Antibody mutations against an Xre/MbcA/ParS-like toxin-binding domain

The surface covered by this binder was a groove-like patch of greasy and positively charged side chains. Two helical stretches supplied much of it, and the loops beside them, including the chain's C-terminal tail, supplied the rest. The target was the antitoxin Xre/MbcA/ParS-like toxin-binding domain-containing protein from Thalassotalea, possibly one domain of it. The binder was an antibody Fv with a heavy chain (HC) and a light chain (LC). Every structure and every outcome below was computed, not measured.

Target sequence: MKNDDLATILARHPKIHSSLLEVFKKEDVALRWLKSPRIQLGNKAPIDVLADDESAVEDLLYRIKTGDFS
Starting binder, HC then LC: VH: QVHLEESGGGLVKPGGSLRLSCVASGFTFSDYDMSWIRQAPGKGLEWLSYIDSDGEPSSNADSMKGRFTISRDNARSSLYLQVHSLRVEDTAVYYCARVMDILIPGYITIVHWGQGTLVTVSS VL: QSALTQPPSASGTPGQRVTISCSGSSSNIDSDGGHWYQQLPGTAPKLLIYSEILRASGVPDRFSGSRSGTSASLAISGLRSEDEADYYCAATDSSGKTLVFGTGTKVTVL

Numbering ran sequentially along each chain. In the starting model, the third heavy-chain loop, CDR-H3, lay at the centre. HC I102 and L103 packed among target F24, L60, R63, I64 and F69, and their backbones hydrogen-bonded to R38, with I102 also reaching W33. HC D101 hydrogen-bonded to target Q40. On the light-chain side, LC Y50 packed on target I64, G67 and F69, while CDR-L2 lay near V23 and K25. Each candidate below carried mutations made on the parent, meaning the best design so far.

1. The candidate combined HC V111I with LC Y50R. Binding affinity following the pair was predicted to turn out lower, so the parent stayed. In the parent, HC V111, in CDR-H3, packed on target F69. LC Y50, a framework residue, packed on I64, G67 and F69, and its side chain hydrogen-bonded to the backbone of I64 and G67. The model placed neither new side chain with confidence. Arginine lacks tyrosine's aromatic ring, which may have mattered on this greasy patch, but the two mutations were not separated.

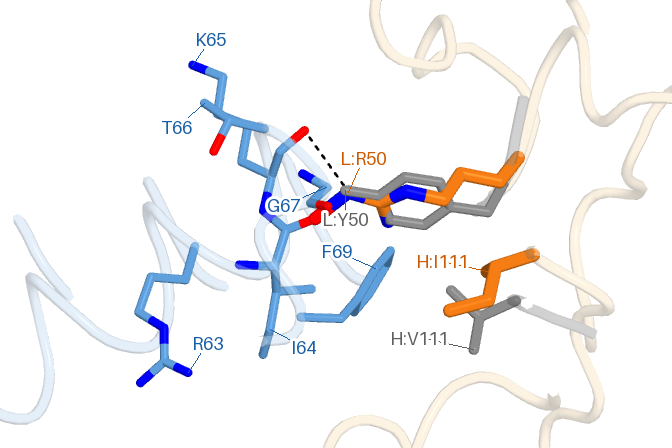
Close-up of LC Y50R and HC V111I, with the old side chains in gray, the new ones in orange and target residues R63, I64, K65, T66, G67 and F69 in blue. Throughout, dashed lines are the polar contacts of just the one model drawn; some don't hold up in repeat predictions, and the text doesn't count them.

2. Here HC I102V was joined by LC S51N. Compared with the parent, the candidate was predicted to be about equivalent, and it was not carried forward. HC V102 kept its backbone hydrogen bonds to target W33 and R38 but packed only on I64, losing L60, R63 and F69, as might be expected of a smaller side chain. In CDR-L2, LC S51 had used its side chain to hydrogen-bond to the backbone of V23; N51 only grazed V23 and F24. LC L54 also lost its packing on I64. These losses do not explain why the prediction held level.

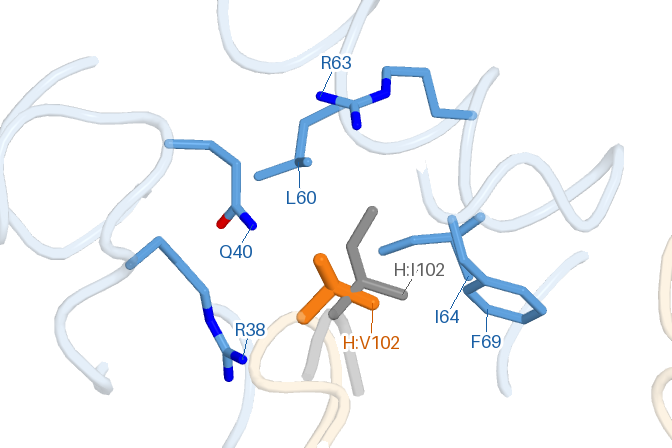
Close-up of HC I102V beside target residues R38, Q40, L60, R63, I64 and F69.

3. This candidate carried HC Y107G, LC E52M and LC A56S. Modelling of the three suggested binding to the target about unchanged, and the parent was kept. HC Y107, in CDR-H3, had hydrogen-bonded to target R32, and glycine has no side chain with which to do so. In CDR-L2, LC E52 and A56 had made only light contact, with K25 and G67 respectively. None of the three replacements was placed confidently. One inference is that the tyrosine's hydrogen bond contributed little, though a compensating effect from the other mutations cannot be excluded.

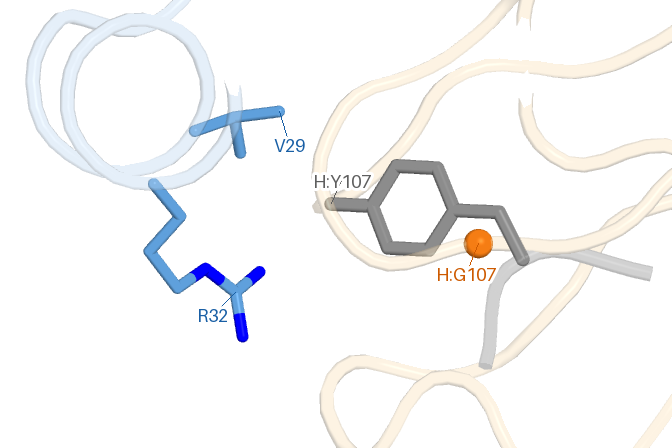
Close-up of HC Y107G, the variant laid onto the earlier design's pose, with target residues V29 and R32.

4. HC D31T and HC P105N were made together. The predicted change in binding was a decrease, and the parent stood. HC D31, in CDR-H1, had packed on target I39, and HC P105, in CDR-H3, on S36. Neither new residue was confidently placed, so their contacts could not be compared. Threonine removed a negative charge, and asparagine put a polar side chain where a nonpolar one had been. Either change could have contributed, and the model did not show which.

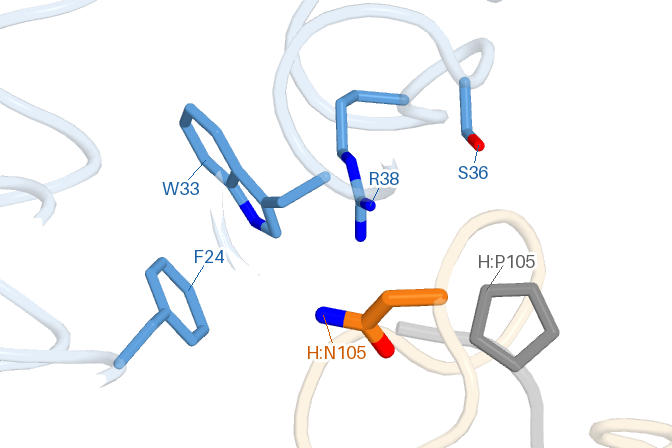
Close-up of HC P105N with target residues F24, W33, S36 and R38.

5. The next pair was HC L103Y and LC S31M. Binding affinity following these mutations was predicted to turn out about unchanged, so the parent was retained. HC L103 had packed on target F24 and I64 while its backbone hydrogen-bonded to R38. LC S31, in CDR-L1, had only brushed K26. The model was unsure where either new side chain went. Tyrosine is larger than leucine but still partly greasy, which may be why a pocket lined by F24 and I64 could accept it.

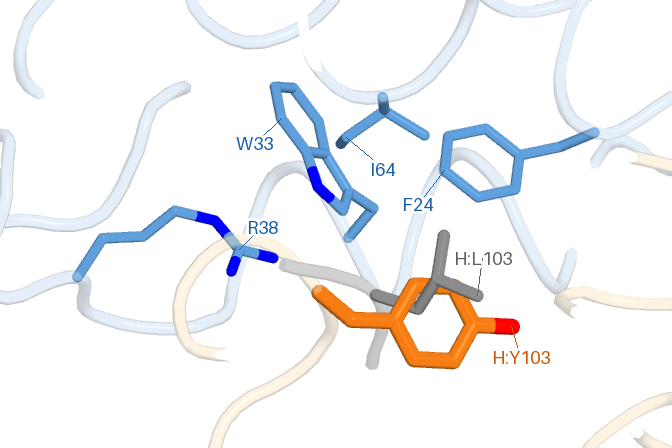
Close-up of HC L103Y with target residues F24, W33, R38 and I64.

6. LC Y50I was tried with LC R55W. Against the parent, the candidate was predicted to be worse, and it was set aside. LC Y50 again gave up its packing on target I64, G67 and F69 and its side-chain hydrogen bonds to the backbone of I64 and G67. LC R55, in CDR-L2, had made only slight contact with T66 and G67. Neither replacement had a reliable placement. Isoleucine is greasy but has neither an aromatic ring nor a hydroxyl, so greasiness alone may not replace tyrosine here; the effect of R55W remained unseparated.

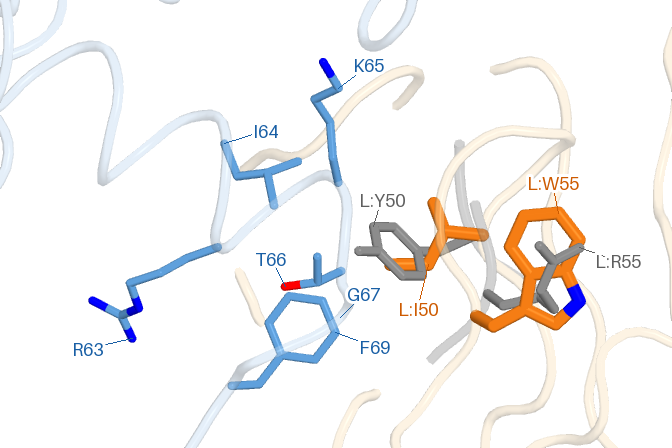
Close-up of LC Y50I and R55W, the variant laid onto the earlier design's pose, with target residues R63, I64, K65, T66, G67 and F69.

7. HC Y107R came with LC S31Y. Modelling of the pair suggested about the same binding to the target, and the parent did not change. The hydrogen bond from HC Y107 to target R32 disappeared, and R107 lightly touched F24 and V29 instead. LC Y31 grazed K26 and R32, where S31 had grazed only K26. LC L54 lost its packing on I64. Arginine beside target R32 puts like charges near each other, yet no penalty appeared in the prediction, and the contacts do not say why.

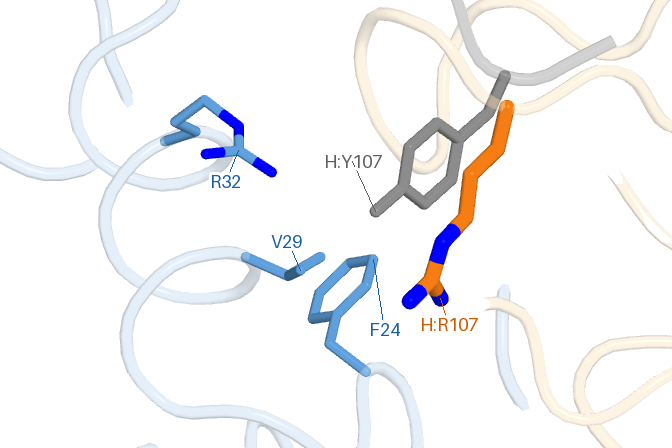
Close-up of HC Y107R with target residues F24, V29 and R32.

8. This candidate had three mutations: HC L103M, LC Y50E and LC R55W. The predicted change in binding was a decrease, leaving the parent in place. HC L103 had packed on target F24 and I64, and LC Y50 on I64, G67 and F69. None of the new side chains was placed with confidence. Glutamate is charged and has no ring, a likely mismatch for the greasy surface of I64 and F69. Since LC Y50 had now been replaced by arginine, isoleucine and glutamate, each time with a worse prediction, suspicion fell on the loss of tyrosine, though a companion mutation was present every time.

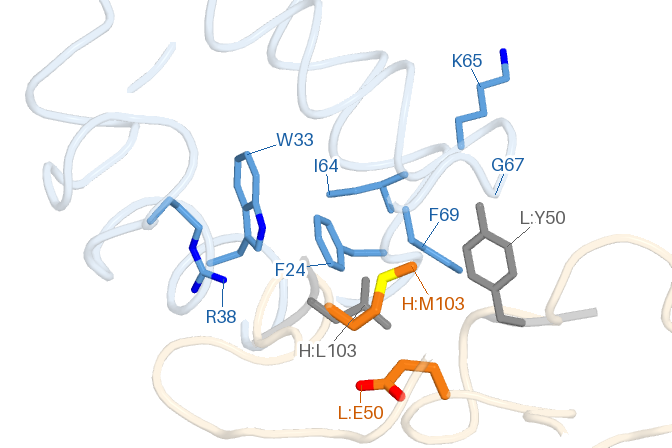
Close-up of HC L103M and LC Y50E with target residues F24, W33, R38, I64, K65, G67 and F69.

9. HC E56S and HC Y107F were combined. Binding affinity following them was predicted to turn out about unchanged, and the parent remained. HC E56, in CDR-H2, had no steady contact with the target, and neither did S56. HC F107 could not keep the hydroxyl's hydrogen bond to target R32, but its ring packed on the same residue. LC S51 lost its hydrogen bond to the backbone of V23. Glycine, arginine and phenylalanine had now all been level with tyrosine at HC 107, which suggests a tolerant position.

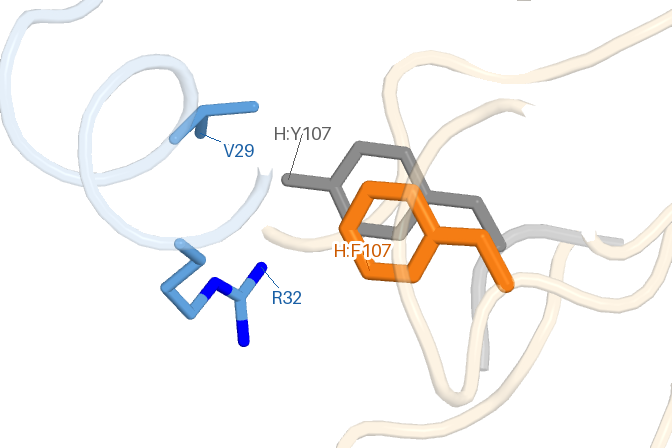
Close-up of HC Y107F with target residues V29 and R32.

10. HC M100F was paired with LC I53N. Against the parent, the candidate was predicted to be better, and it became the new parent. HC F100, in CDR-H3, packed on target F69 as M100 had. In CDR-L2, LC I53 had packed on K25, whereas N53 hydrogen-bonded to it. The backbone of LC S51 also gained a hydrogen bond to K25, while HC I102 lost its packing on F69 and LC L54 its packing on I64. A polar side chain plausibly suits a lysine better than a greasy one, but the pair was not split, so neither mutation can take the credit.

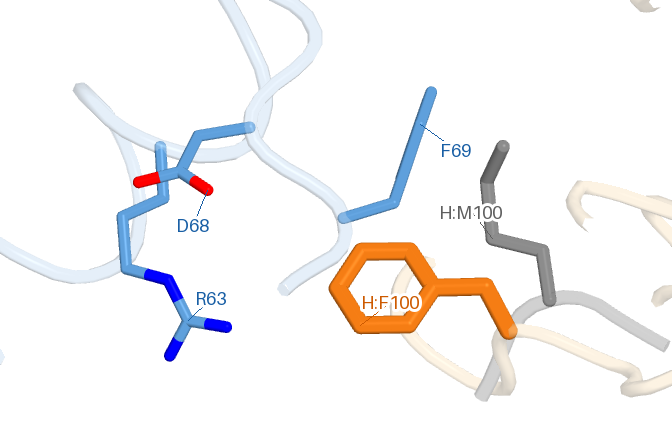
Close-up of HC M100F with target residues R63, D68 and F69.

11. On that new parent, HC Y32V was made with LC E52D. Modelling of the two suggested better binding to the target, so this candidate became the parent in turn. HC Y32, in CDR-H1, had only grazed target S70, and V32 had no steady contact. LC D52, shorter than E52, went from packing on K25 to brushing it. The gains lay elsewhere: HC P105 packed on R38, LC A56 packed on F69, and LC D32 formed a salt bridge with target R32. That pairing of opposite charges may have helped, although how the two mutations led to it is unclear.

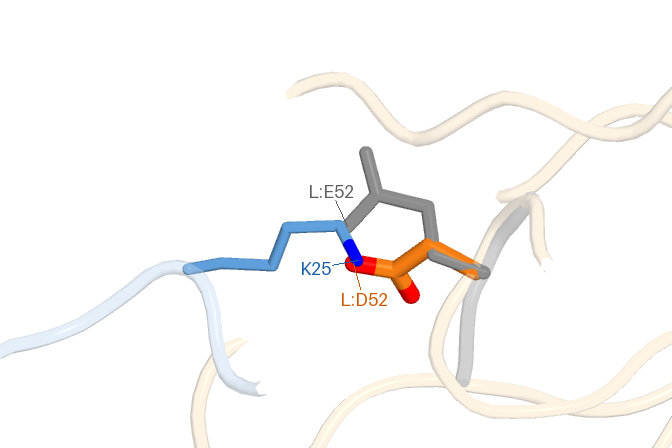
Close-up of LC E52D with target residue K25.

12. HC D101E and HC I102L changed neighbouring residues in CDR-H3. The predicted change in binding was a large decrease, and the parent was kept. HC D101's backbone had hydrogen-bonded to target R38; E101 barely met it. HC I102 had hydrogen-bonded through its backbone to W33 and R38 and packed on L60, R63 and I64, but L102 packed on F69 instead. HC L103 lost a backbone hydrogen bond to W33, I104 its packing on F24, and P105 its packing on R38. Glutamate's extra length may have disturbed the loop, but this pair alone could not show which mutation was responsible.

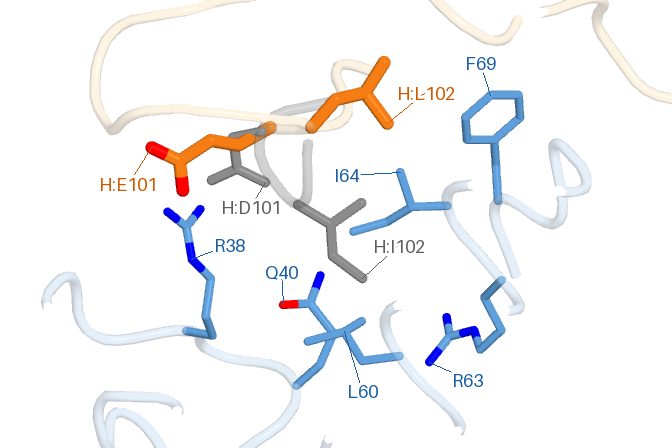
Close-up of HC I102L and D101E with target residues R38, Q40, L60, R63, I64 and F69.

13. HC I102L returned, now with HC S53Y and LC A56P. Binding affinity following the three was predicted to turn out higher, and the candidate became the parent. This time L102 kept its backbone hydrogen bonds to target W33 and R38 and packed on Q40, R63 and I64. HC Y53, in CDR-H2, brushed N43 where S53 had brushed I39, and LC P56 packed on F69 as A56 had. LC D52 regained its packing on K25. HC L103's backbone hydrogen bond moved from W33 to R38, and P105 lost its packing on R38. Leucine at HC 102 was therefore compatible with a good prediction, which shifted suspicion for the previous loss towards D101E.

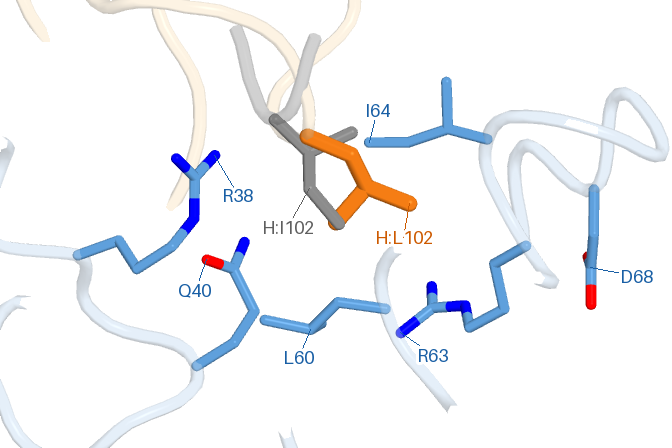
Close-up of HC I102L with target residues R38, Q40, L60, R63, I64 and D68.

14. HC D101E was tried again, with HC I104P. Against the parent, the candidate was predicted to be worse and went no further. HC D101 had hydrogen-bonded to target Q40 and, through its backbone, to R38; E101 kept only the bond to R38. HC P104 still packed on F24, R32 and W33, just as I104 had. The visible loss was thus the Q40 hydrogen bond, perhaps because the longer glutamate fitted less well, though a cost from proline cannot be ruled out.

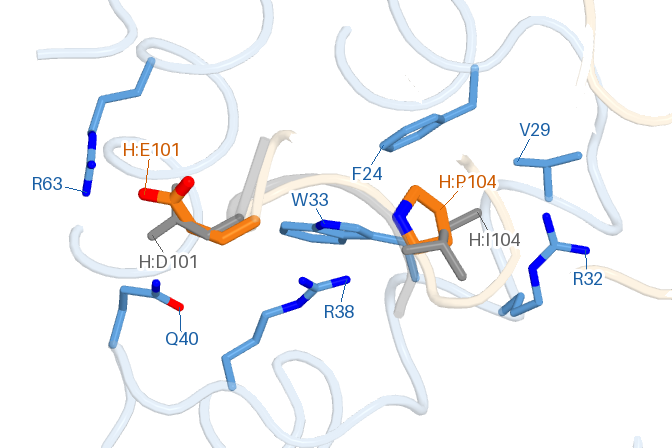
Close-up of HC I104P and D101E with target residues F24, V29, R32, W33, R38, Q40 and R63.

15. HC D101E was next joined by LC D32Y. Modelling of the pair suggested far poorer binding to the target, so the parent held. HC E101 barely touched target R38 and lost the hydrogen bond to Q40. LC D32, in CDR-L1, had formed a salt bridge with R32, while Y32 made no steady contact. HC L102 also lost its packing on R63, and a new side-chain hydrogen bond from LC Y50 to the backbone of K65 did not offset the damage. Tyrosine carries no negative charge to pair with arginine, a plausible part of the loss.

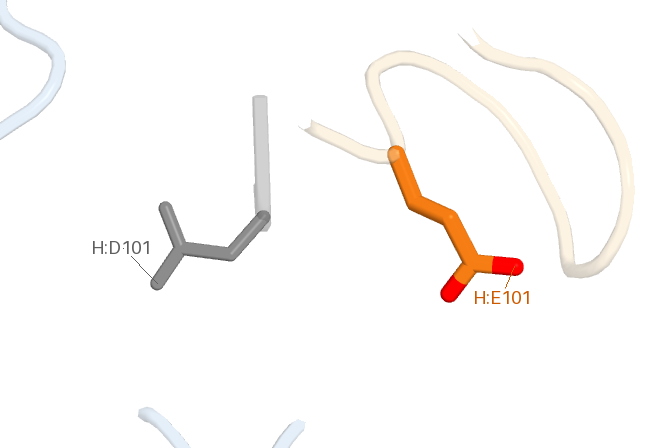
Close-up of HC D101E, the old binder laid onto the new pose, with no target residue close enough to be drawn.

16. HC D31M was combined with HC D101E. The predicted change in binding was a decrease, and the parent was unchanged. HC M31 packed on target I39, as D31 had, and also on Q40. HC E101 only grazed R38, Q40 and R63, losing both of D101's hydrogen bonds, and LC Y50 lost its packing on I64. The added contact from methionine did not rescue the candidate. Glutamate has the same charge as aspartate, so the difference may lie in its size.

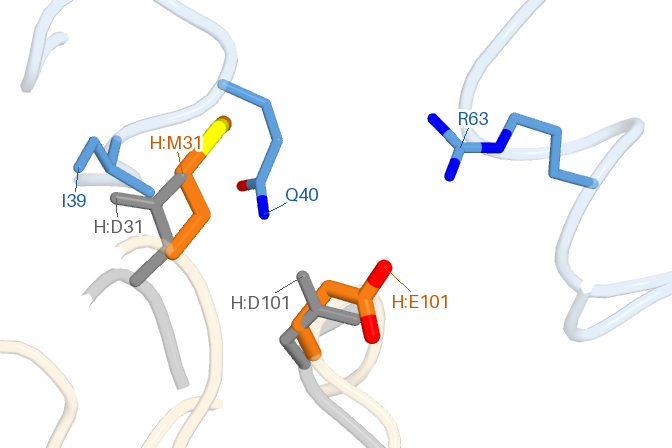
Close-up of HC D101E and D31M with target residues I39, Q40 and R63.

The best design overall was the candidate from paragraph 13. Relative to the start it carried HC Y32V, S53Y, M100F and I102L, and LC E52D, I53N and A56P. It was predicted to bind far better than the starting design, with moderate confidence in its modelled interface.

Final binder, HC then LC: VH: QVHLEESGGGLVKPGGSLRLSCVASGFTFSDVDMSWIRQAPGKGLEWLSYIDYDGEPSSNADSMKGRFTISRDNARSSLYLQVHSLRVEDTAVYYCARVFDLLIPGYITIVHWGQGTLVTVSS VL: QSALTQPPSASGTPGQRVTISCSGSSSNIDSDGGHWYQQLPGTAPKLLIYSDNLRPSGVPDRFSGSRSGTSASLAISGLRSEDEADYYCAATDSSGKTLVFGTGTKVTVL

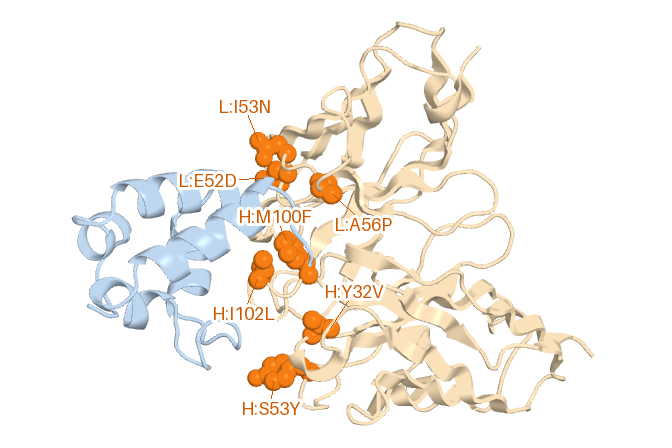
The whole final complex, with the target in pale blue, the binder in pale orange and the side chains that differ from the start as orange spheres.

What this target wants from a binder, as far as the predictions go, is a greasy centre with well-placed polar contacts around it. At HC 102 and 103 they favored greasy side chains against F24, R63 and I64, with backbone hydrogen bonds to R38. Leucine at 102 belonged to the best design; valine at 102 and tyrosine at 103 were roughly neutral in their pairs. Phenylalanine at HC 100, facing F69, also came with an improvement.

HC 101 favored aspartate, which could hydrogen-bond to Q40. All four candidates with glutamate there were predicted to be worse, two of them by a wide margin, though none tested it alone. LC 50 favored tyrosine, whose ring and hydroxyl met I64, G67 and F69; arginine, isoleucine and glutamate were all linked to losses. HC 31 favored aspartate over threonine or methionine, with the same doubt about companion mutations.

Around the positively charged K25 and R32, the predictions favored polar or negative light-chain residues: asparagine at 53, and aspartate at 52 and 32. HC 107 appeared free to vary. The choices to avoid were a longer acid at HC 101, loss of the tyrosine at LC 50 and, more tentatively, loss of the negative charge at LC 32.